# A nanobody against a DUF1659 protein, edit by edit

A phenylalanine sits on a strand of our target, with a lysine two places before it and a loop just beyond. Together with nearby helices, they form the site we are looking at. The target is a DUF1659 domain-containing protein from Tissierella, possibly a single domain of it, and the binder is a nanobody. Every structure and outcome here is a model prediction, so experiments might tell a different story.

The target: MAIDVLKEKLTLRLEFDDGVVNGKQKVHPKTFAQIKTTADDLNLHAAAKTIASLQNRPLLKVQRIETTSLIEE

The starting nanobody: QVQLVESGGGLVQAGGSLRLSCAASGRTLRILGYGWFRQAPGKEREFVAAILTIFGETYYADSVKGRFTISRDNAKNTVYLQMNSLKPEDTAVYYCAAADDSLDYDSEEDYDYWGQGTQVTVSS

Folding the sequences together gives this model.
Amino acid sequence: MAIDVLKEKLTLRLEFDDGVVNGKQKVHPKTFAQIKTTADDLNLHAAAKTIASLQNRPLLKVQRIETTSLIEE
Amino acid sequence: QVQLVESGGGLVQAGGSLRLSCAASGRTLRILGYGWFRQAPGKEREFVAAILTIFGETYYADSVKGRFTISRDNAKNTVYLQMNSLKPEDTAVYYCAAADDSLDYDSEEDYDYWGQGTQVTVSS
Repeated sequence: MAIDVLKEKLTLRLEFDDGVVNGKQKVHPKTFAQIKTTADDLNLHAAAKTIASLQNRPLLKVQRIETTSLIEE
Repeated sequence: QVQLVESGGGLVQAGGSLRLSCAASGRTLRILGYGWFRQAPGKEREFVAAILTIFGETYYADSVKGRFTISRDNAKNTVYLQMNSLKPEDTAVYYCAAADDSLDYDSEEDYDYWGQGTQVTVSS
């Protein structure tokens, strides 16, 4: 028995600093919900930094989120 | 606030070409991507093409792949849809849209700003 892995979706999520409210760090997310699953981490991070340079808020985090299916062959 | 104005629609014979333009103004630096949608009479509005600010990635509905090309001129804040090999079924009002904080490129619900639309009519 073999299990195939199918990459279904790649999401890029940027978290921007949105200040502190009631002692708690607030974040403002910007999200590309579907991008090509073949994008590599180096290029994703570089592109995120370029996008962030156009914003008025500091970039706190860059997240790659993959959804995969595990399929019994 | 972002304003979008489409232009370039018109009447064209099947097999012909048109280029649509979408001029964006206002706070455009925050936009994650632009999309083109279309609506034929009596039908639901459907996704046509999108261009994302990340890598300039482009996406197309299956019905237009190989015939339509979306592109962007950052200096002019303008998005284009080059439509080649037009068919009568491409007849519709074409809308430009832009997304600010969340973008699933083929989900019209994610687009925050919309133009007024431009009519494209393809005669047989």

We number straight along each chain, without an antibody numbering scheme.

## Aspartate in place of Leu32

We begin in the binder's CDR1 loop, where Leu32 rests against the target's Lys30 and Phe32. With the starting design as the baseline, aspartate here lowers predicted affinity. The mutant has no reliable pose, probably because a charged group makes a poor neighbor for an aromatic ring.

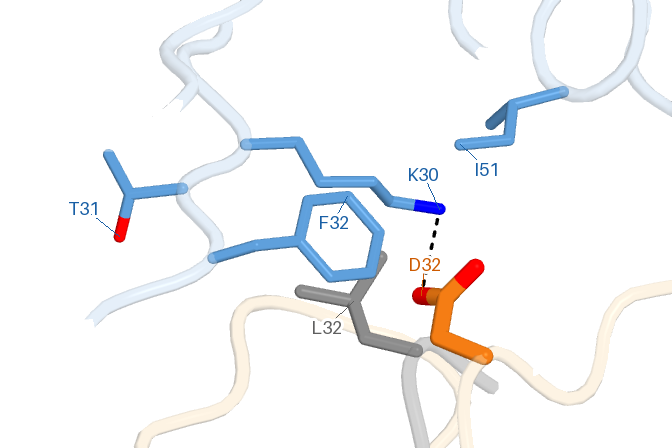
Aspartate (orange) in place of the binder's Leu32 (gray), with target Lys30, Thr31, Phe32 and Ile51 in blue. These views use one predicted model apiece and draw its polar contacts as dashes; the text goes by what most predictions agree on, which may be fewer bonds.

## Methionine in place of Asp106

Over in CDR3, Asp106 hydrogen-bonds to the target's Gln34. Taken on its own, methionine here appears to disfavor modelled binding strongly. No dependable complex emerges, and the likely problem is that methionine cannot replace the carboxylate as a hydrogen-bond partner.

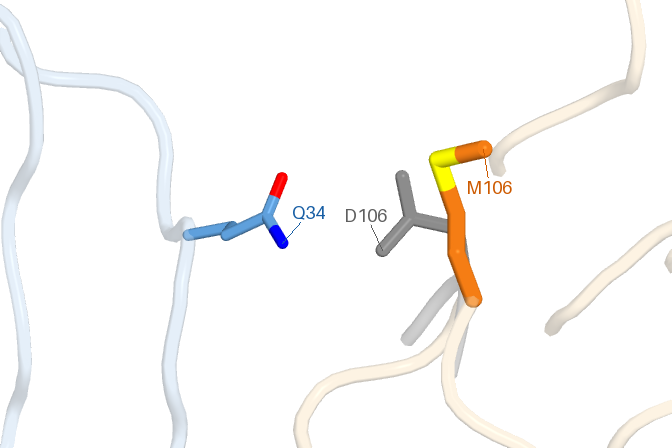
Methionine in place of binder Asp106, beside target Gln34.

## Valine in place of Ile54, glutamine in place of Glu57

Both positions lie in CDR2. Ile54 nestles among the target's Leu12, Phe32, Ile35 and Ala47, while Glu57 leans on target Lys36 and hydrogen-bonds to its backbone. If we introduce both edits, binding is predicted to weaken. The pose becomes uncertain. Valine may underfill that hydrophobic patch, but this mutant cannot separate the two effects.

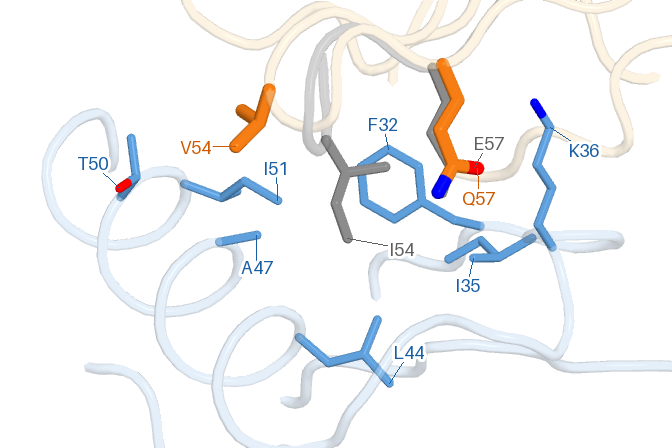
Valine and glutamine in place of binder Ile54 and Glu57, near target Phe32, Ile35, Lys36 and Ala47.

## Isoleucine in place of Arg30, asparagine in place of Asp101

Arg30, in CDR1, makes a backbone hydrogen bond to target Lys30. Asp101, in CDR3, forms a salt bridge with that lysine, hydrogen-bonds to target His28 and pairs backbones with target Thr31. This mutant's predicted grip neither tightens nor loosens, so we keep the starting design.

Ile30 now touches the target's Lys30, Ile51 and Gln55, while Asn101 retains only the backbone pairing. The binder also loses Asp100's salt bridge, Asp104's packing on Gln34 and Asp106's hydrogen bond. Perhaps the new packing offsets those losses.

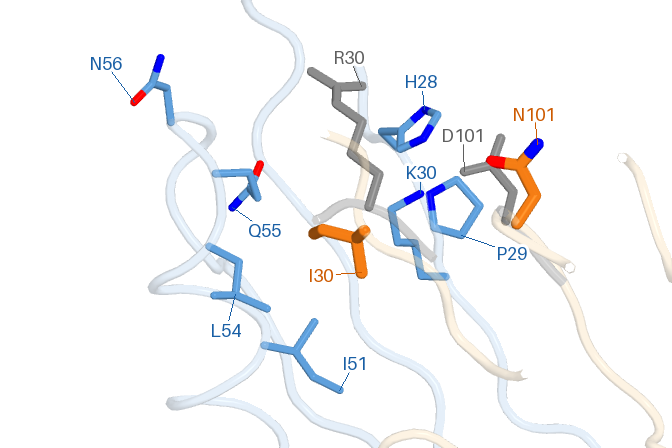
Isoleucine and asparagine in place of binder Arg30 and Asp101, near target His28, Lys30, Ile51 and Gln55.

## Aspartate in place of Tyr105

Tyr105, in CDR3, lies against the target's Gln34. Relative to the best design so far, aspartate here sharply lowers predicted affinity. The model finds no convincing pose. We may be losing a broad packing surface while crowding more negative charge into an already acidic loop.

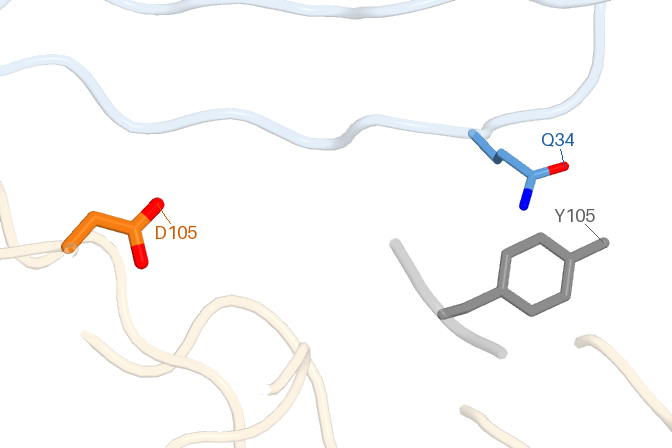
Aspartate in place of binder Tyr105, overlaid on the earlier pose beside target Gln34.

## Isoleucine in place of Glu57, methionine in place of Tyr59

These CDR2 residues both hydrogen-bond to the backbone of target Lys36 and pack against that residue, and Tyr59 also reaches target Ile35. Taken together, the edits appear to disfavor computed binding heavily. There is no trustworthy pose. Neither new side chain can supply those hydrogen bonds, and the ring is gone too, so the cause could lie at either position.

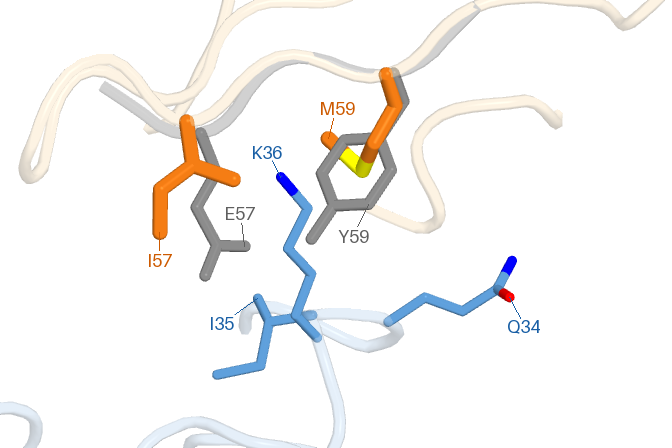
Isoleucine and methionine in place of binder Glu57 and Tyr59, overlaid on the earlier pose near target Gln34, Ile35 and Lys36.

## Glutamine in place of Arg30

Recall that the binder's Arg30 meets target Lys30 through a backbone hydrogen bond. If we introduce glutamine alone, binding is predicted to improve, and this becomes the best design so far.

The contacts don't explain why: Gln30 only grazes the target's Lys30 and Gln55, and the binder's Asp100 loses its salt bridge. Removing a positive charge near a lysine might help.

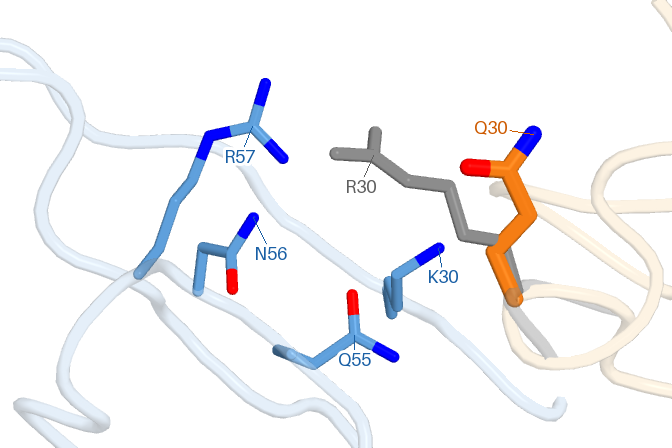
Glutamine in place of binder Arg30, near target Lys30, Gln55, Asn56 and Arg57.

## Valine in place of both Leu32 and Tyr105

The binder's Leu32 covers target Lys30 and Phe32, and its Tyr105 covers target Gln34. This mutant's modelled grip loosens greatly. It settles into no clear pose, plausibly because valine is too short at one or both positions.

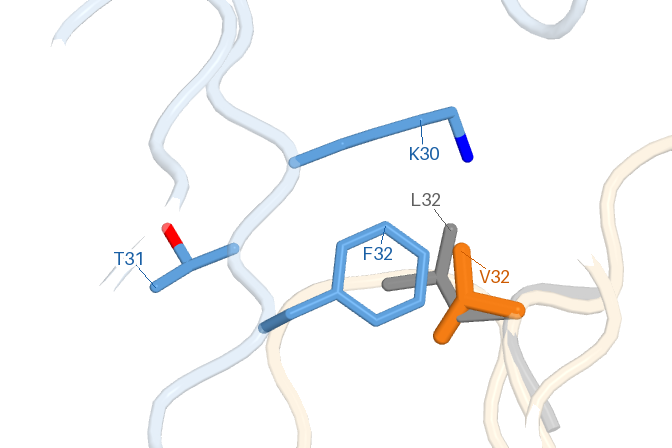
Valine in place of binder Leu32, overlaid on the earlier pose near target Lys30, Thr31 and Phe32.

## Glutamine in place of Glu57, phenylalanine in place of Tyr59, isoleucine in place of Leu103

In the best design so far, Glu57 simply packs against target Lys36, and Tyr59 only brushes target residues 34 to 36. Leu103, in CDR3, pairs backbones with the target's Thr31 and Ala33. Against that baseline, the three edits raise predicted affinity, and we carry them all forward.

Gln57 adds a hydrogen bond to the Lys36 backbone, and Phe59 settles onto Ile35 and Lys36. Ile103 keeps the backbone pairing and also touches target Phe32, while the binder's Gln30 gains a hydrogen bond to target Gln55. The fit looks closer, though no single edit can take the credit. Notice that glutamine is acceptable here, which points suspicion at valine in the earlier mutant that paired them.

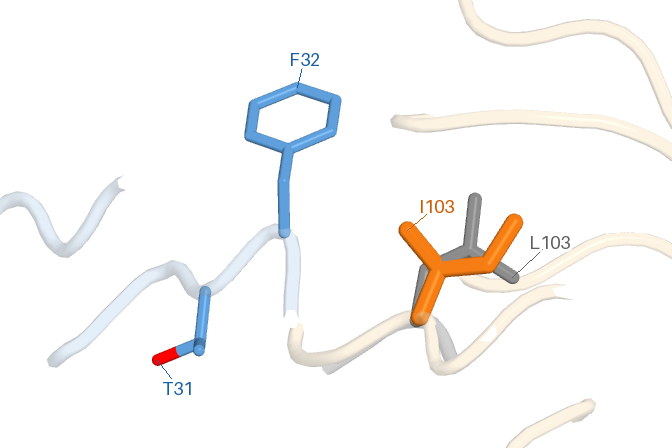
Isoleucine in place of binder Leu103, beside target Thr31 and Phe32.

## Phenylalanine in place of Leu52, glutamate in place of Asp106

Leu52, in CDR2, touches the target's Phe32 and Ile35, and Asp106 hydrogen-bonds to target Gln34. As a pair, these edits appear to disfavor predicted binding.

Both new residues keep those contacts, but the binder's Gln30 loses its bond to Gln55, and its Phe59 slips off Ile35. The larger side chains may be nudging their neighbors out of position.

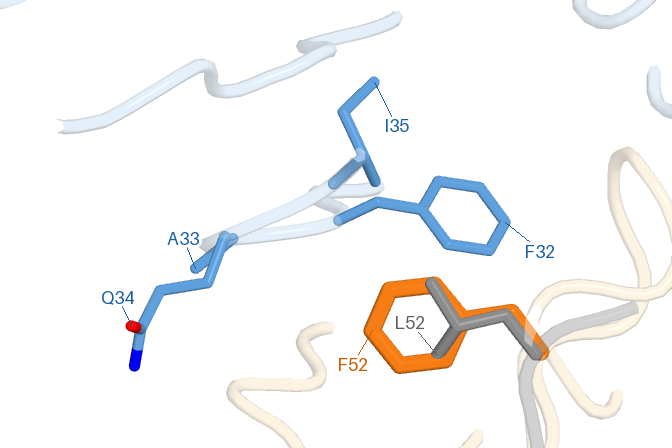
Phenylalanine in place of binder Leu52, near target Phe32, Ala33, Gln34 and Ile35.

## Asparagine in place of Leu29, leucine in place of Phe55

Leu29, in CDR1, now only skims target Leu54. Phe55, in CDR2, lies along the target's helical Asn43, Leu44 and Ala47. With both edits introduced, binding is expected to improve, and we adopt this as the best design so far.

Asn29 packs on Leu54 and makes a backbone hydrogen bond to target Gln55, although the binder's Gln30 loses its own bond there. Leu55 keeps Asn43 and Ala47, and the binder's Ile54 picks up target Leu12 and Leu44. A smaller neighbor may let that isoleucine sit deeper, but either edit could account for the gain.

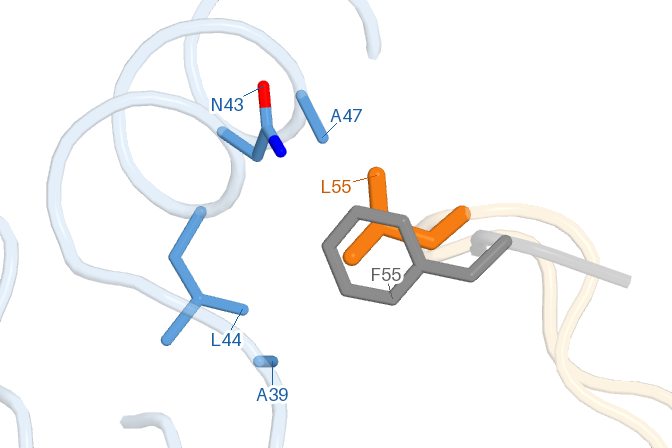
Leucine in place of binder Phe55, near target Ala39, Asn43, Leu44 and Ala47.

## Tryptophan in place of Ile54, glycine in place of Asp104, leucine in place of Tyr105

Ile54 is now surrounded by the target's Leu12, Phe32, Leu44, Ala47 and Ile51. Asp104 touches target Ala33 and hydrogen-bonds to Gln34, which Tyr105 also contacts. This mutant's predicted grip loosens drastically. No credible pose remains. Tryptophan may overfill the pocket, or the other edits may strip too much from around Gln34.

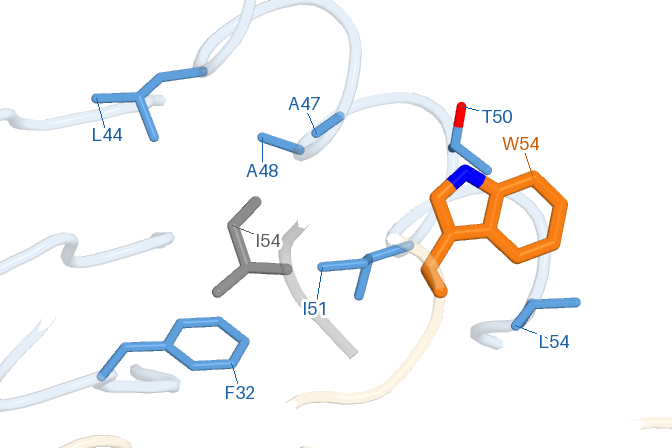
Tryptophan in place of binder Ile54, overlaid on the earlier pose near target Phe32, Leu44, Ala47 and Ile51.

## Arginine in place of Asn29

The binder's Asn29 rests on target Leu54, with a backbone hydrogen bond to target Gln55. Compared with the best design so far, arginine leaves predicted affinity about level, and asparagine stays. Arg29 makes the same contacts, which suggests some freedom of side chain where the hydrogen bond runs through the backbone.

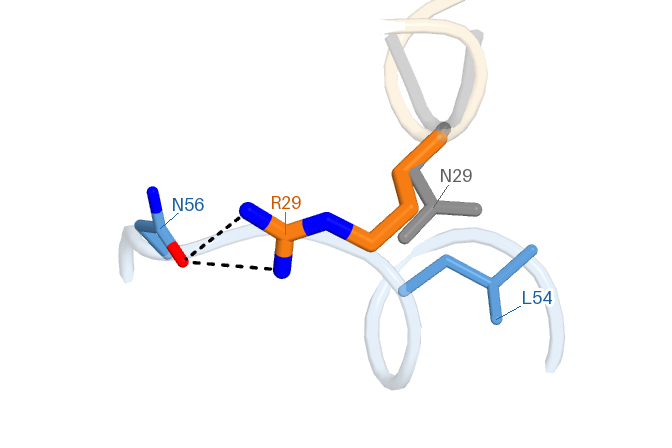
Arginine in place of binder Asn29, near target Leu54 and Asn56.

## Tyrosine in place of Leu32

We return to the binder's Leu32, still against target Lys30 and Phe32. Taken on its own, tyrosine appears to disfavor modelled binding severely. The pose is unreliable. Alongside aspartate and valine, this suggests a snug, nonpolar space that is about the size of leucine.

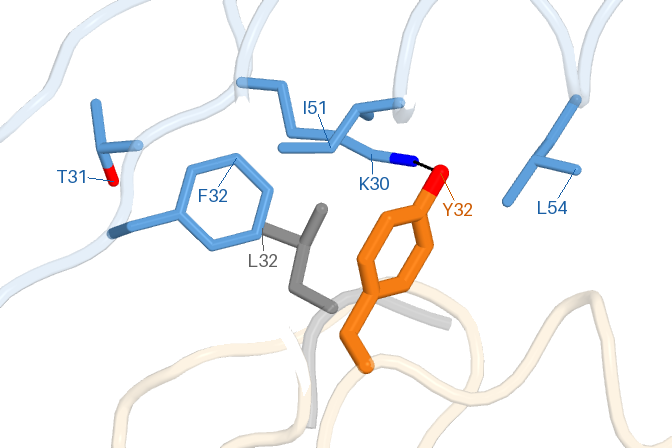
Tyrosine in place of binder Leu32, near target Lys30, Phe32, Ile51 and Leu54.

## Aspartate in place of Asn29, valine in place of Leu55

Asn29 contacts the target's Leu54 and Gln55, and Leu55 contacts its Asn43 and Ala47. If we make both edits, binding is predicted to weaken.

Asp29 hardly reaches its partners, Val55 has no lasting contact, and the binder's Ile54 loses Leu12, Leu44 and Ile51. The binder's Gly56 gains a backbone hydrogen bond to target Lys36, and its Gln57 reaches Ile35. CDR2 seems to shift from the helices toward the loop, apparently a poor trade.

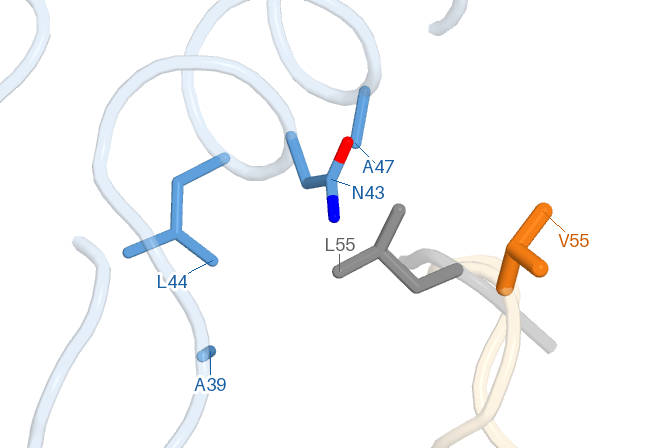
Valine in place of binder Leu55, near target Ala39, Asn43, Leu44 and Ala47.

## Tyrosine in place of both Gln57 and Ile103, valine in place of Asp104

Gln57 bonds to the backbone of target Lys36. Ile103 pairs with the target's Thr31 and Ala33 and touches its Phe32, while Asp104 engages Ala33 and Gln34. This mutant's computed grip loosens dramatically. We get no dependable pose, and added bulk or lost hydrogen bonds could each be responsible.

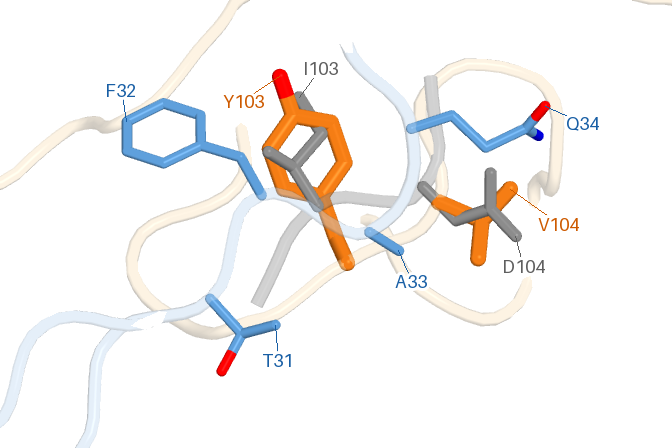
Tyrosine and valine in place of binder Ile103 and Asp104, overlaid on the earlier pose near target residues Thr31 to Gln34.

## What this target wants

The best design overall carries Asn29, Gln30, Leu55, Gln57, Phe59 and Ile103. It is predicted to bind far better than the starting nanobody, with moderate confidence in the modelled interface.

The final nanobody: QVQLVESGGGLVQAGGSLRLSCAASGRTNQILGYGWFRQAPGKEREFVAAILTILGQTFYADSVKGRFTISRDNAKNTVYLQMNSLKPEDTAVYYCAAADDSIDYDSEEDYDYWGQGTQVTVSS

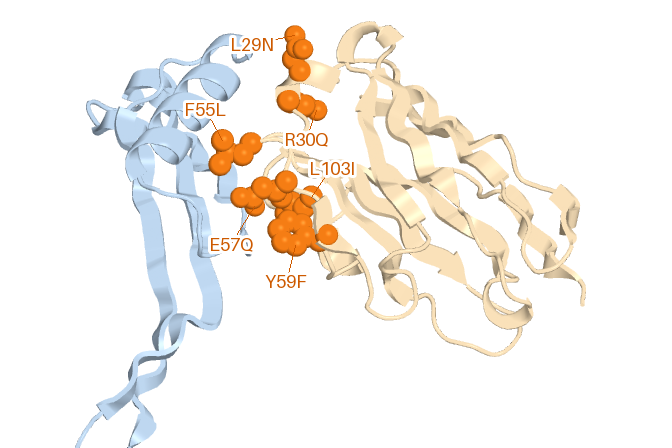
The final complex, with the target pale blue, the binder pale orange and the changed side chains as orange spheres.

The predictions favor medium-sized aliphatic side chains around the target's Phe32 and its helices: leucine at binder positions 32, 52 and 55, and isoleucine at 54 and 103. In CDR3, they favor backbone pairing with target Thr31 and Ala33, and the Asp104, Tyr105 and Asp106 cluster around target Gln34. Asp101 keeps a salt bridge to target Lys30, though a mutant without it holds level.

Along the target's Ile35 and Lys36, the favored design places a hydrogen-bonding glutamine at binder position 57 and an aromatic ring at 59. Position 30 does better with glutamine than arginine, and position 29 accepts asparagine or arginine.

The predictions warn against charge or bulk at binder position 32, and against giving up the ring at 105 or the hydrogen-bond partner at 106. Shrinking 32, 54 or 55, or enlarging 52, 54 or 103, also looks risky, although we see those edits only in combination with others.